User: The target is a thioredoxin-like fold domain-containing protein from Methanosarcinales: MKHEIEIFTSGCYLCREAVEIVEKAKCSECTLTEYNLAEKCESEICLAKAKKYGIKAMPTIVVDGRIAIEGKPTVEKVKKVLGM

The starting binder is a nanobody: QVQLVESGGGLVQAGGSLRLSCAASGRTSGILLMGWFRQAPGKEREFVAVVYWSSGSTDYAHSVKGRFTISRDNAKNTVYLQMNSLKPEDTAVYYCAVVILGDDGYAYMYWGQGTQVTVSS

Predicted structure:
Amino acid sequence: MKHEIEIFTSGCYLCREAVEIVEKAKCSECTLTEYNLAEKCESEICLAKAKKYGIKAMPTIVVDGRIAIEGKPTVEKVKKVLGM
Amino acid sequence: QVQLVESGGGLVQAGGSLRLSCAASGRTSGILLMGWFRQAPGKEREFVAVVYWSSGSTDYAHSVKGRFTISRDNAKNTVYLQMNSLKPEDTAVYYCAVVILGDDGYAYMYWGQGTQVTVSS
């Protein structure tokens, strides 16, 4: 099953851990895009998406356009939200 | 807690200029970026400009490049938006935003209440 995973980060220590955990836990067909708000990215996209989803804290994991996990995840929680 | 106070909005004729200010107060150590969004009547809120606090790098929406300049005063935790060559389509409520790294290892995003900019033809 293919999921679109977006992770909003800020370069914080918990953010780096969250990216590693999601990479480890995600399905092979799933896509992962990181929006690091502490680094220059295409800000029309990164900041616009943060506003659109109502991101209040980082890290936050968005799955298929909906906030799924706020804060640092576990491998088990990521697999659960992905239906694995 | 962090509070953002925008100021400098108002009514101006097309071709004119305005300078917006936004000051962050409260627990402000660890600012990562500050920026501006705007929302016109009947439209979605859109990105305008951002400055990254450590590097000083900036980015702009295509619609304002060359006309708007974002700058900062680190000592005052304040961001500015210089808006030149204003057009009626720049009419909107302008919102300030800040992203701050917290002591808990999370980063937080805060928004101001907005300041009205009206550009008459």
């Amino acid at each position: 099953m293919k999921h679109e995973i977006e992770i909003f980060t800020s370069g914080c220590y918990l953010c780096r851990e969250a990216v590693e955990i999601v990479e480890k836990a995600k399905c092979s067909e799933c896509t992962l895009t990181e929006y690091n708000l502490a680094e220059k990215c295409e800000s029309e996209i990164c900041l616009a998406k943060a506003k659109k989803y109502g991101i209040k804290a980082m890290p936050t994991i968005v799955v298929d356009g909906r906030i799924a996990i706020e804060g640092k995840p576990t491998v088990e929680k990521v697999k659960k939200v992905l239906g694995m | 807690q962090v509070q953002l106070v925008e100021s400098g909005g108002g009514l101006v004729q097309a071709g004119g200029s305005l300078r917006l200010s936004c000051a962050a107060s409260g627990r402000t150590s660890g600012i990562l970026l500050m920026g501006w969004f705007r929302q016109a009547p009947g439209k979605e809120r859109e990105f305008v400009a951002v400055v990254y606090w450590s590097s000083g790098s900036t980015d702009y929406a295509h619609s304002v490049k060359g006309r708007f300049t974002i700058s900062r005063d680190n000592a005052k935790n304040t961001v500015y938006l210089q808006m030149n060559s204003l057009k009626p389509e720049d009419t909107a409520v302008y919102y300030c935003a800040v992203v701050i790294l917290g002591d808990d290892g999370y980063a937080y995003m805060y928004w101001g209440q907005g300041t009205q900019v009206t550009v008459s033809s």

Where is the site?

Reply: It spans target loops around Cys12, Leu37 to Glu42, Ile55 to Pro59 and Gly71, with helical residues including Leu14, Ser43, Glu44, Leu47, Ala50 and Lys51. Numbering is sequential along each chain, not by an antibody scheme, and mutations are always in the binder. All structures and binding outcomes here come from computation, not experiment. The starting design, our current lead, has no reliable pose.

User: Take tryptophan in place of Tyr52 and proline in place of Tyr108. Does binding drop?

Reply: Yes, it is predicted to drop. CDR2 gains a larger ring and CDR3 a more constrained backbone, but neither design docks reliably, so contacts cannot explain it.

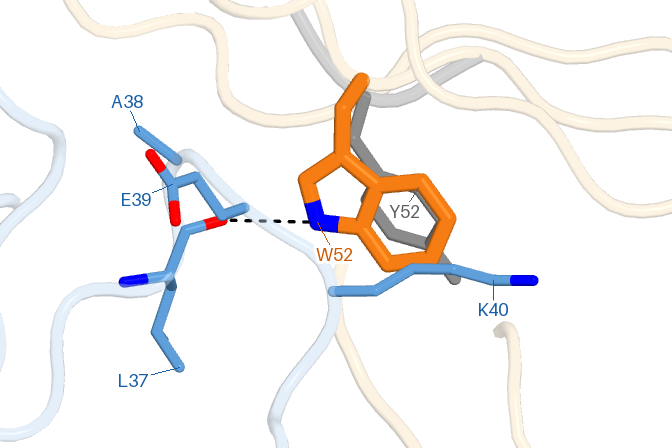
Tryptophan in place of Tyr52 near target Leu37 to Lys40, with the old binder laid onto the new pose; old side chains are gray, new ones orange and target residues blue. Each close-up shows one of several predicted models, with close polar atoms joined by dashes; the discussion ignores those that don't recur across predictions.

User: Do threonine in place of Leu32 and isoleucine in place of Val99 disrupt association?

Reply: No, predicted association is about the same. CDR1 becomes more polar and CDR3 slightly bulkier. The pose remains uncertain, and the lead stays.

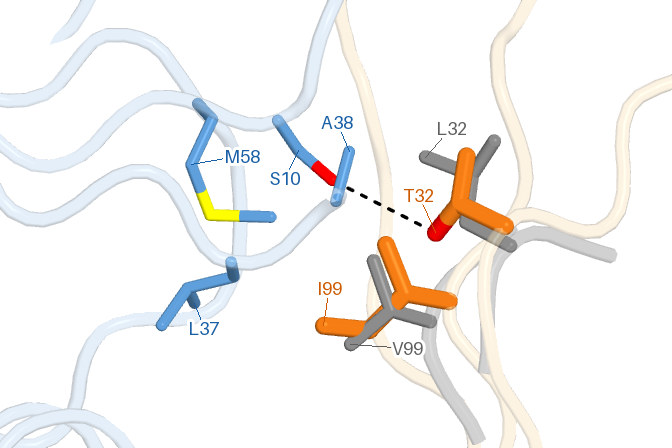
Threonine at 32 and isoleucine at 99, with target Ser10, Leu37, Ala38 and Met58.

User: Would alanine in place of Tyr52 and tyrosine in place of Leu101 make the binder better?

Reply: Probably not; it looks worse in the prediction. CDR2 loses a ring and CDR3 gains one, with no dependable pose to show which matters.

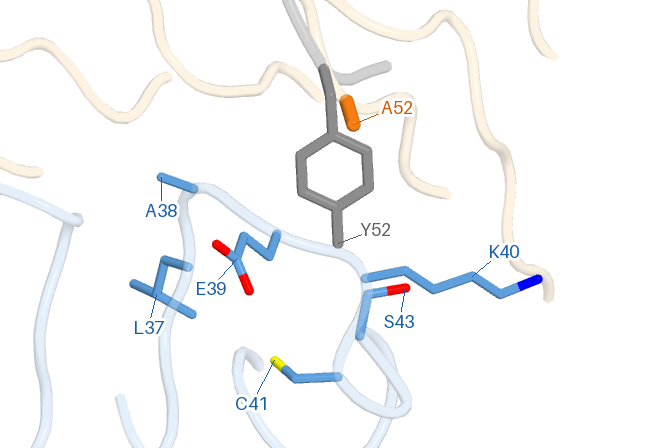
Alanine in place of Tyr52, with target Leu37 to Cys41 and Ser43.

User: Sort histidine in place of Leu32 with tyrosine in place of Met109: stronger, weaker or no change?

Reply: Weaker, as modelled. Two flexible hydrophobic side chains become rings with polar groups, and the binder still finds no settled position.

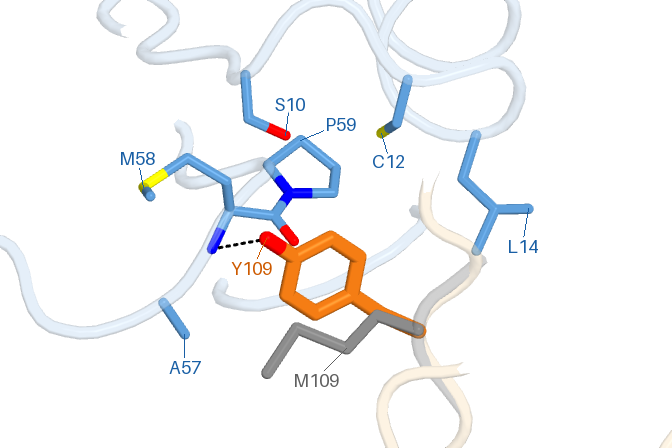
Tyrosine in place of Met109 near target Cys12, Leu14 and Met58, with the old binder laid onto the new pose.

User: What is expected from glutamate in place of Tyr52, arginine in place of Tyr106 and serine in place of Met109?

Reply: Binding is likely impaired relative to the current lead. The mutant trades hydrophobic surface for charged and polar groups, though its docking is too uncertain to confirm that as the cause.

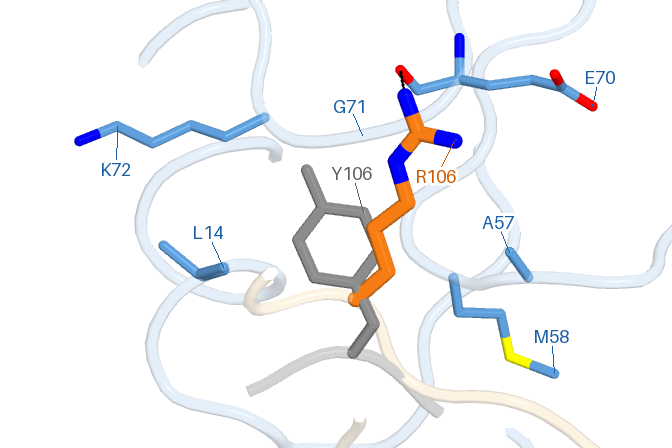
Arginine in place of Tyr106, with target Leu14, Met58, Glu70 and Gly71.

User: Do glutamine in place of Asp59 and leucine in place of Ala107 gain affinity?

Reply: No, they reduce predicted affinity. CDR2 loses a charge and CDR3 gains bulk, again without trustworthy contacts to interpret.

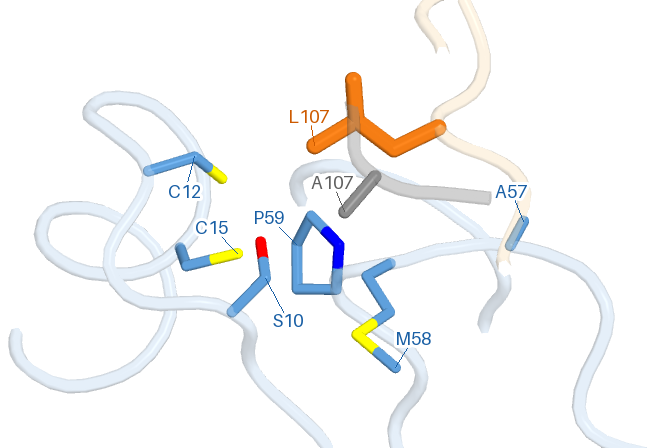
Leucine in place of Ala107, with target Cys12, Ala57, Met58 and Pro59.

User: Judge aspartate in place of Leu33 with phenylalanine in place of Tyr106. Does binding drop?

Reply: Yes, computed binding drops. A hydrophobic CDR1 position becomes charged and a CDR3 ring loses its hydroxyl. The pose is unresolved, so the starting design remains the lead.

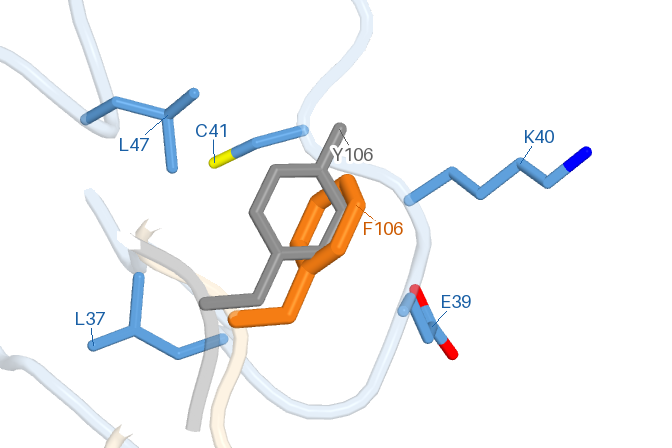
Phenylalanine in place of Tyr106 near target Leu37, Lys40 and Leu47, with the old binder laid onto the new pose.

User: Do methionine in place of Leu33 and proline in place of Leu101 disrupt association?

Reply: No, predicted association is greatly promoted, and a defined pose appears. Met33 in CDR1 rests against target Leu47, a hydrophobic partner suited to its flexible chain. Pro101 makes no lasting target contact, but may stiffen CDR3 in a useful shape. Neither mutation can take sole credit, and both enter the current lead.

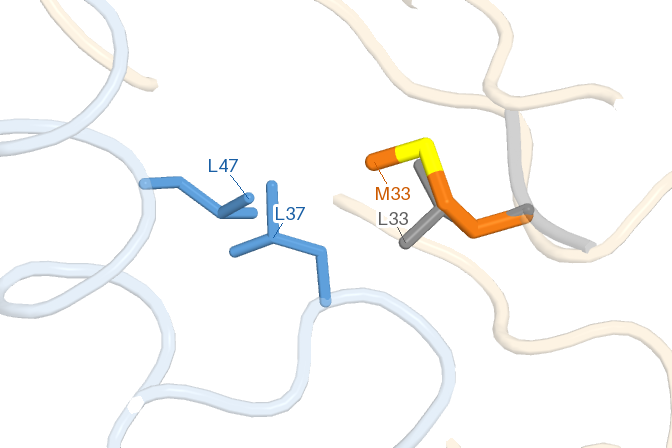
Methionine in place of Leu33, with target Leu37 and Leu47.

User: Would leucine in place of Tyr52 and lysine in place of Ala107 make the binder better?

Reply: Probably not; the prediction is far worse, with no reliable pose. In the lead, Tyr52 lies against target Ala38, Glu39 and Lys40 and hydrogen-bonds to target Ser43, a bond leucine's side chain cannot make. Ala107 nestles against target Met58, their backbones hydrogen-bonded, which may leave little room for lysine.

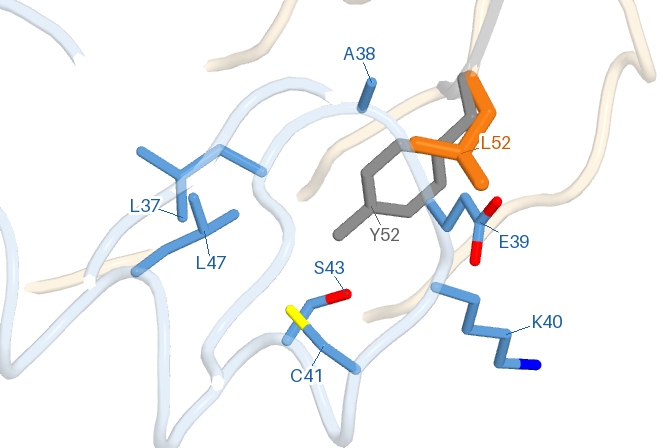
Leucine in place of Tyr52 near target Ala38, Glu39, Lys40 and Ser43, with the mutant laid onto the earlier pose.

User: Sort leucine in place of Met33, tyrosine in place of Pro101 and phenylalanine in place of Tyr108: stronger, weaker or no change?

Reply: Much weaker, by prediction. Met33 met target Leu47 and Tyr108 met target Ala57, but now the docking is uncertain. Removing both mutations that accompanied the defined pose is a plausible cause, although Tyr108's lost hydroxyl could contribute.

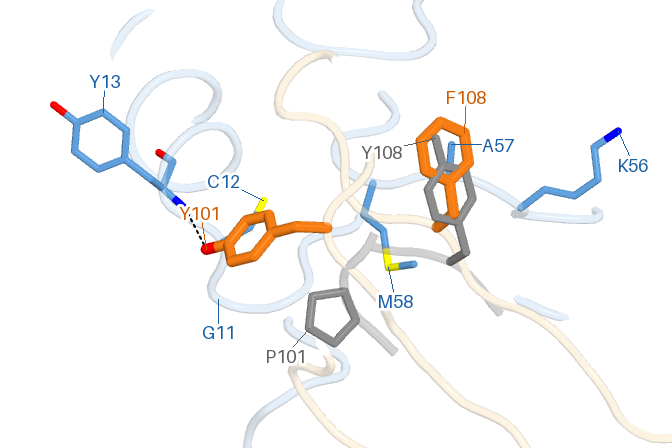
Tyrosine at 101 and phenylalanine at 108, with target Cys12, Tyr13, Lys56 and Ala57.

User: What is expected from phenylalanine in place of Tyr52, arginine in place of Tyr106 and leucine in place of Ala107?

Reply: Binding is likely much impaired, and the pose is lost. Phe52 lacks the hydroxyl for bonding to target Ser43. Arg106 brings charge where tyrosine covered target Leu14, Pro59 and Gly71, a largely nonpolar patch, and Leu107 may crowd target Met58. Any of these could be responsible.

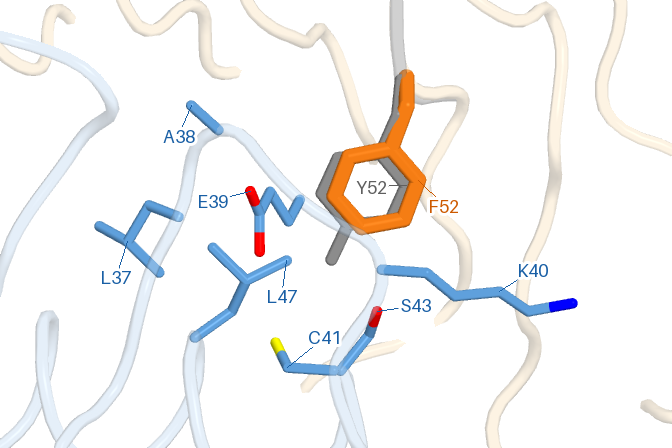
Phenylalanine in place of Tyr52, with target Ala38, Glu39, Lys40 and Ser43.

User: Do threonine in place of Met34, alanine in place of Val50 and tryptophan in place of Met109 gain affinity?

Reply: Yes, predicted affinity improves, and all three join the lead. Trp109 keeps methionine's backbone hydrogen bond with target Lys56 and adds packing against target Leu37, Leu47, Ala50 and Lys56. Its broad ring plausibly suits that hydrophobic surface, though its effect is not isolated. The binder's Ala50 only grazes target Leu47, where valine packed, perhaps making room. Position 34 has no persistent contact either way, while binder Ser57 newly meets target Lys40.

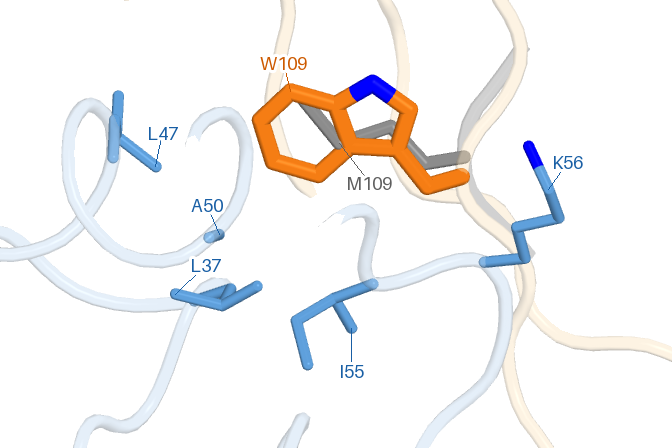
Tryptophan in place of Met109, with target Leu37, Leu47, Ala50 and Lys56.

User: Judge valine in place of Ile100 with methionine in place of Tyr106. Does binding drop?

Reply: No, it is predicted to climb, and both carry forward. Met106 keeps tyrosine's contacts with target Pro59 and Gly71 but trades target Leu14 for Met58. Binder Gly105 gains a backbone hydrogen bond with that leucine, so a slimmer side chain may let CDR3 settle closer. Position 100 holds no steady contact before or after, but could influence the loop's shape.

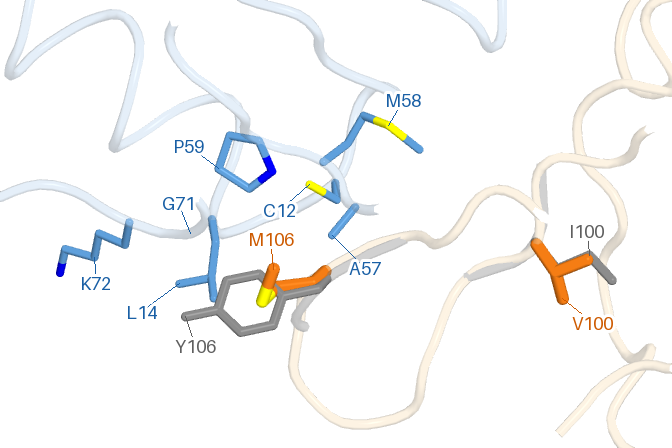
Valine at 100 and methionine at 106, with target Leu14, Met58, Pro59 and Gly71.

User: Do asparagine in place of Ser57 and phenylalanine in place of Ala107 disrupt association?

Reply: Yes, modelled association is severely disrupted, leaving no dependable pose. Ser57 sat against target Lys40, and Ala107 against target Met58. Leucine, lysine and phenylalanine at 107 all appear in poorer mutants, suggesting tight space, though each comes with other mutations.

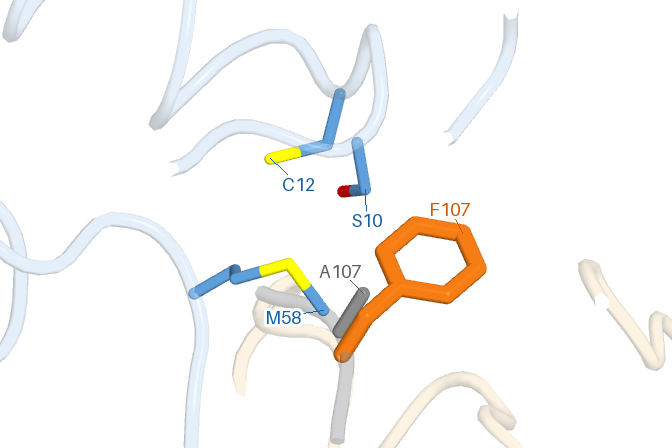
Phenylalanine in place of Ala107, with target Ser10, Cys12 and Met58.

User: Would arginine in place of Tyr52, serine in place of Gly105 and glutamate in place of Met106 make the binder better?

Reply: Probably not; the prediction is far worse and the docking becomes uncertain. Arg52 replaces the ring beside target Lys40 with a like charge. Serine may disfavor the backbone shape that lets Gly105 bond with target Leu14, and Glu106 puts charge where methionine met target Met58 and Pro59.

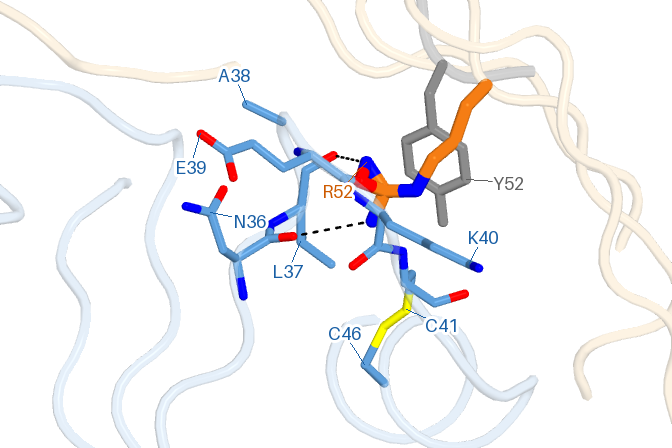
Arginine in place of Tyr52, with target Ala38, Glu39, Lys40 and Cys41.

User: Sort phenylalanine in place of Asp59 with tyrosine in place of Gly105: stronger, weaker or no change?

Reply: Much weaker, as computed. Phe59 touches target Lys40, Cys41, Ser43 and Glu44, but loses aspartate's hydrogen bonds to Ser43's side chain and backbone. Tyr105 leans on target Leu14 without glycine's backbone bond. Binder Tyr52 and Phe47 also lose their bond and packing, respectively, with target Ser43, and Met33 leaves target Leu47. Added bulk apparently cannot replace well-placed hydrogen bonds.

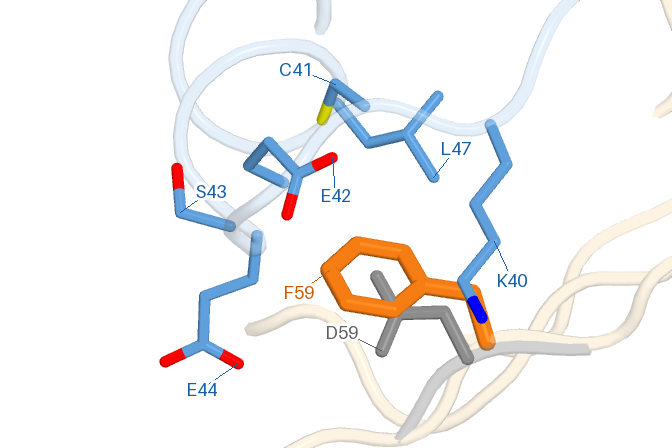
Phenylalanine in place of Asp59, with target Lys40, Cys41, Ser43 and Glu44.

User: What is expected from proline in place of Leu32 and aspartate in place of Tyr52?

Reply: Binding is likely much impaired, with no settled pose. Both original residues touched target Ala38. Proline may distort CDR1, while aspartate is short for covering the loop and could be repelled by target Glu39.

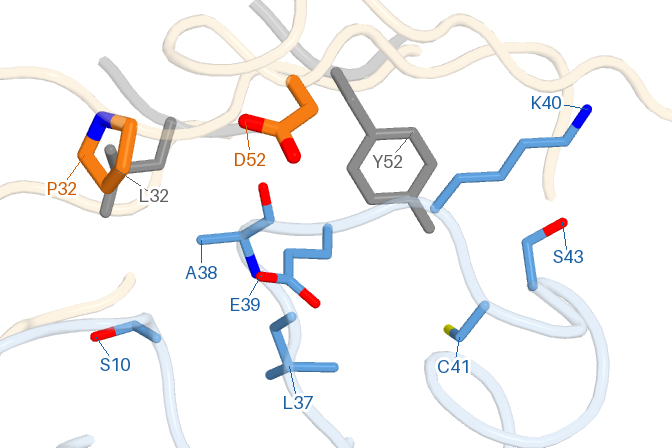
Proline at 32 and aspartate at 52, with target Ala38, Glu39, Lys40 and Ser43.

User: Do phenylalanine in place of Leu32 and serine in place of Thr58 gain affinity?

Reply: No, predicted affinity falls. Phe32 keeps target Ala38 and reaches target Ser10 and Gly11, while Ser58 preserves the backbone's bond to target Lys40. Binder Tyr52 and Ala107 add contacts with target Leu37 and Cys12, respectively. However, binder His62 loses a hydrogen bond to target Glu44 and Met106 leaves target Pro59, suggesting a small, unfavorable shift in pose.

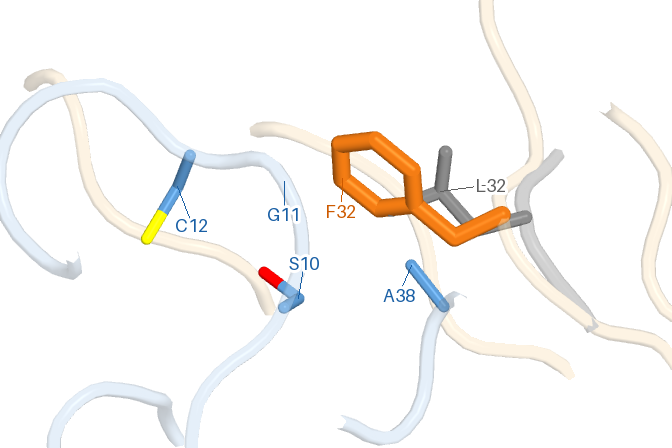
Phenylalanine in place of Leu32, with target Ser10, Gly11, Cys12 and Ala38.

User: Judge methionine in place of Asp104, serine in place of Met106 and tryptophan in place of Tyr108. Does binding drop?

Reply: Yes, it is predicted to drop sharply. Position 104 still just brushes target Leu14, and 108 still meets target Ala57. The clearest change is at 106, where serine only skims target Cys12, Leu14 and Met58, giving up methionine's hydrophobic packing. That may explain much of the loss, though binder His62 also loses a bond to target Glu44.

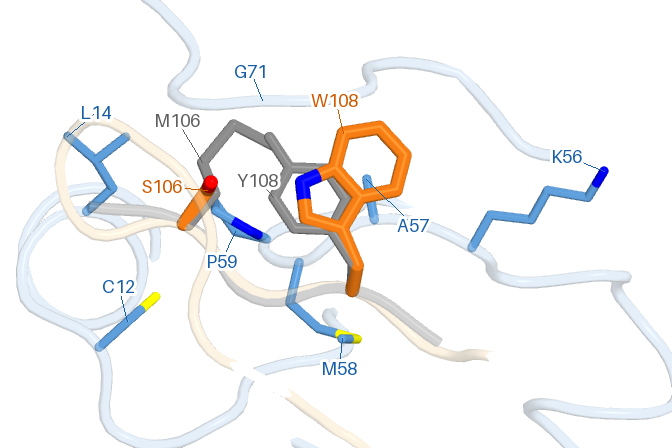
Serine at 106 and tryptophan at 108, with target Ala57, Met58, Pro59 and Gly71.

User: Which design is best overall?

Reply: The lead carrying Met33, Thr34, Ala50, Val100, Pro101, Met106 and Trp109 is predicted to bind far better than the start, with a confidently modelled interface: QVQLVESGGGLVQAGGSLRLSCAASGRTSGILMTGWFRQAPGKEREFVAAVYWSSGSTDYAHSVKGRFTISRDNAKNTVYLQMNSLKPEDTAVYYCAVVVPGDDGMAYWYWGQGTQVTVSS

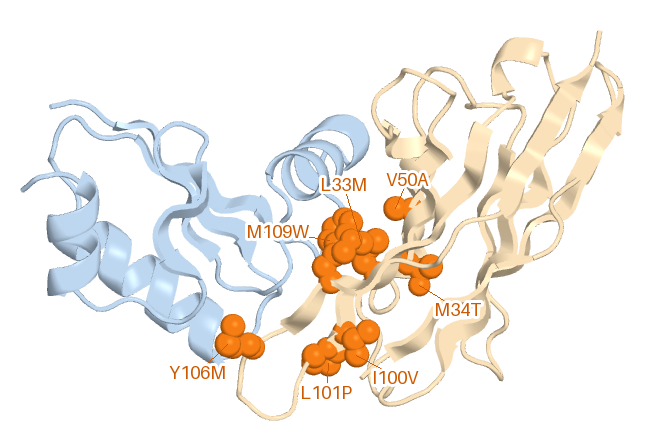
The final complex, with the target pale blue, the binder pale orange and side chains that differ from the start as orange spheres.

User: What does this target want from a binder?

Reply: The predictions favor hydrophobic cover for target Leu47, supplied by binder Met33, Trp109 and framework Phe37 and Phe47. Framework Phe37, Arg45 and Trp111 also meet target Lys51.

They favor a CDR3 whose backbone bonds to target Leu14, Met58 and Lys56 through Gly105, Ala107 and Trp109. That suggests small residues at 105 and 107, a flexible hydrophobic one at 106 and a broad aromatic at 109, with proline at 101 possibly shaping the loop.

On the polar side, they favor binder Tyr52 and Asp59 hydrogen-bonding to target Ser43, and His62 to target Glu44. Every mutant replacing Tyr52 fares worse.

They disfavor bulk at 105 or 107, charged or small polar residues at 106, and trading hydrogen bonds for extra packing. Because mutations always come in groups, each single-position preference remains an inference.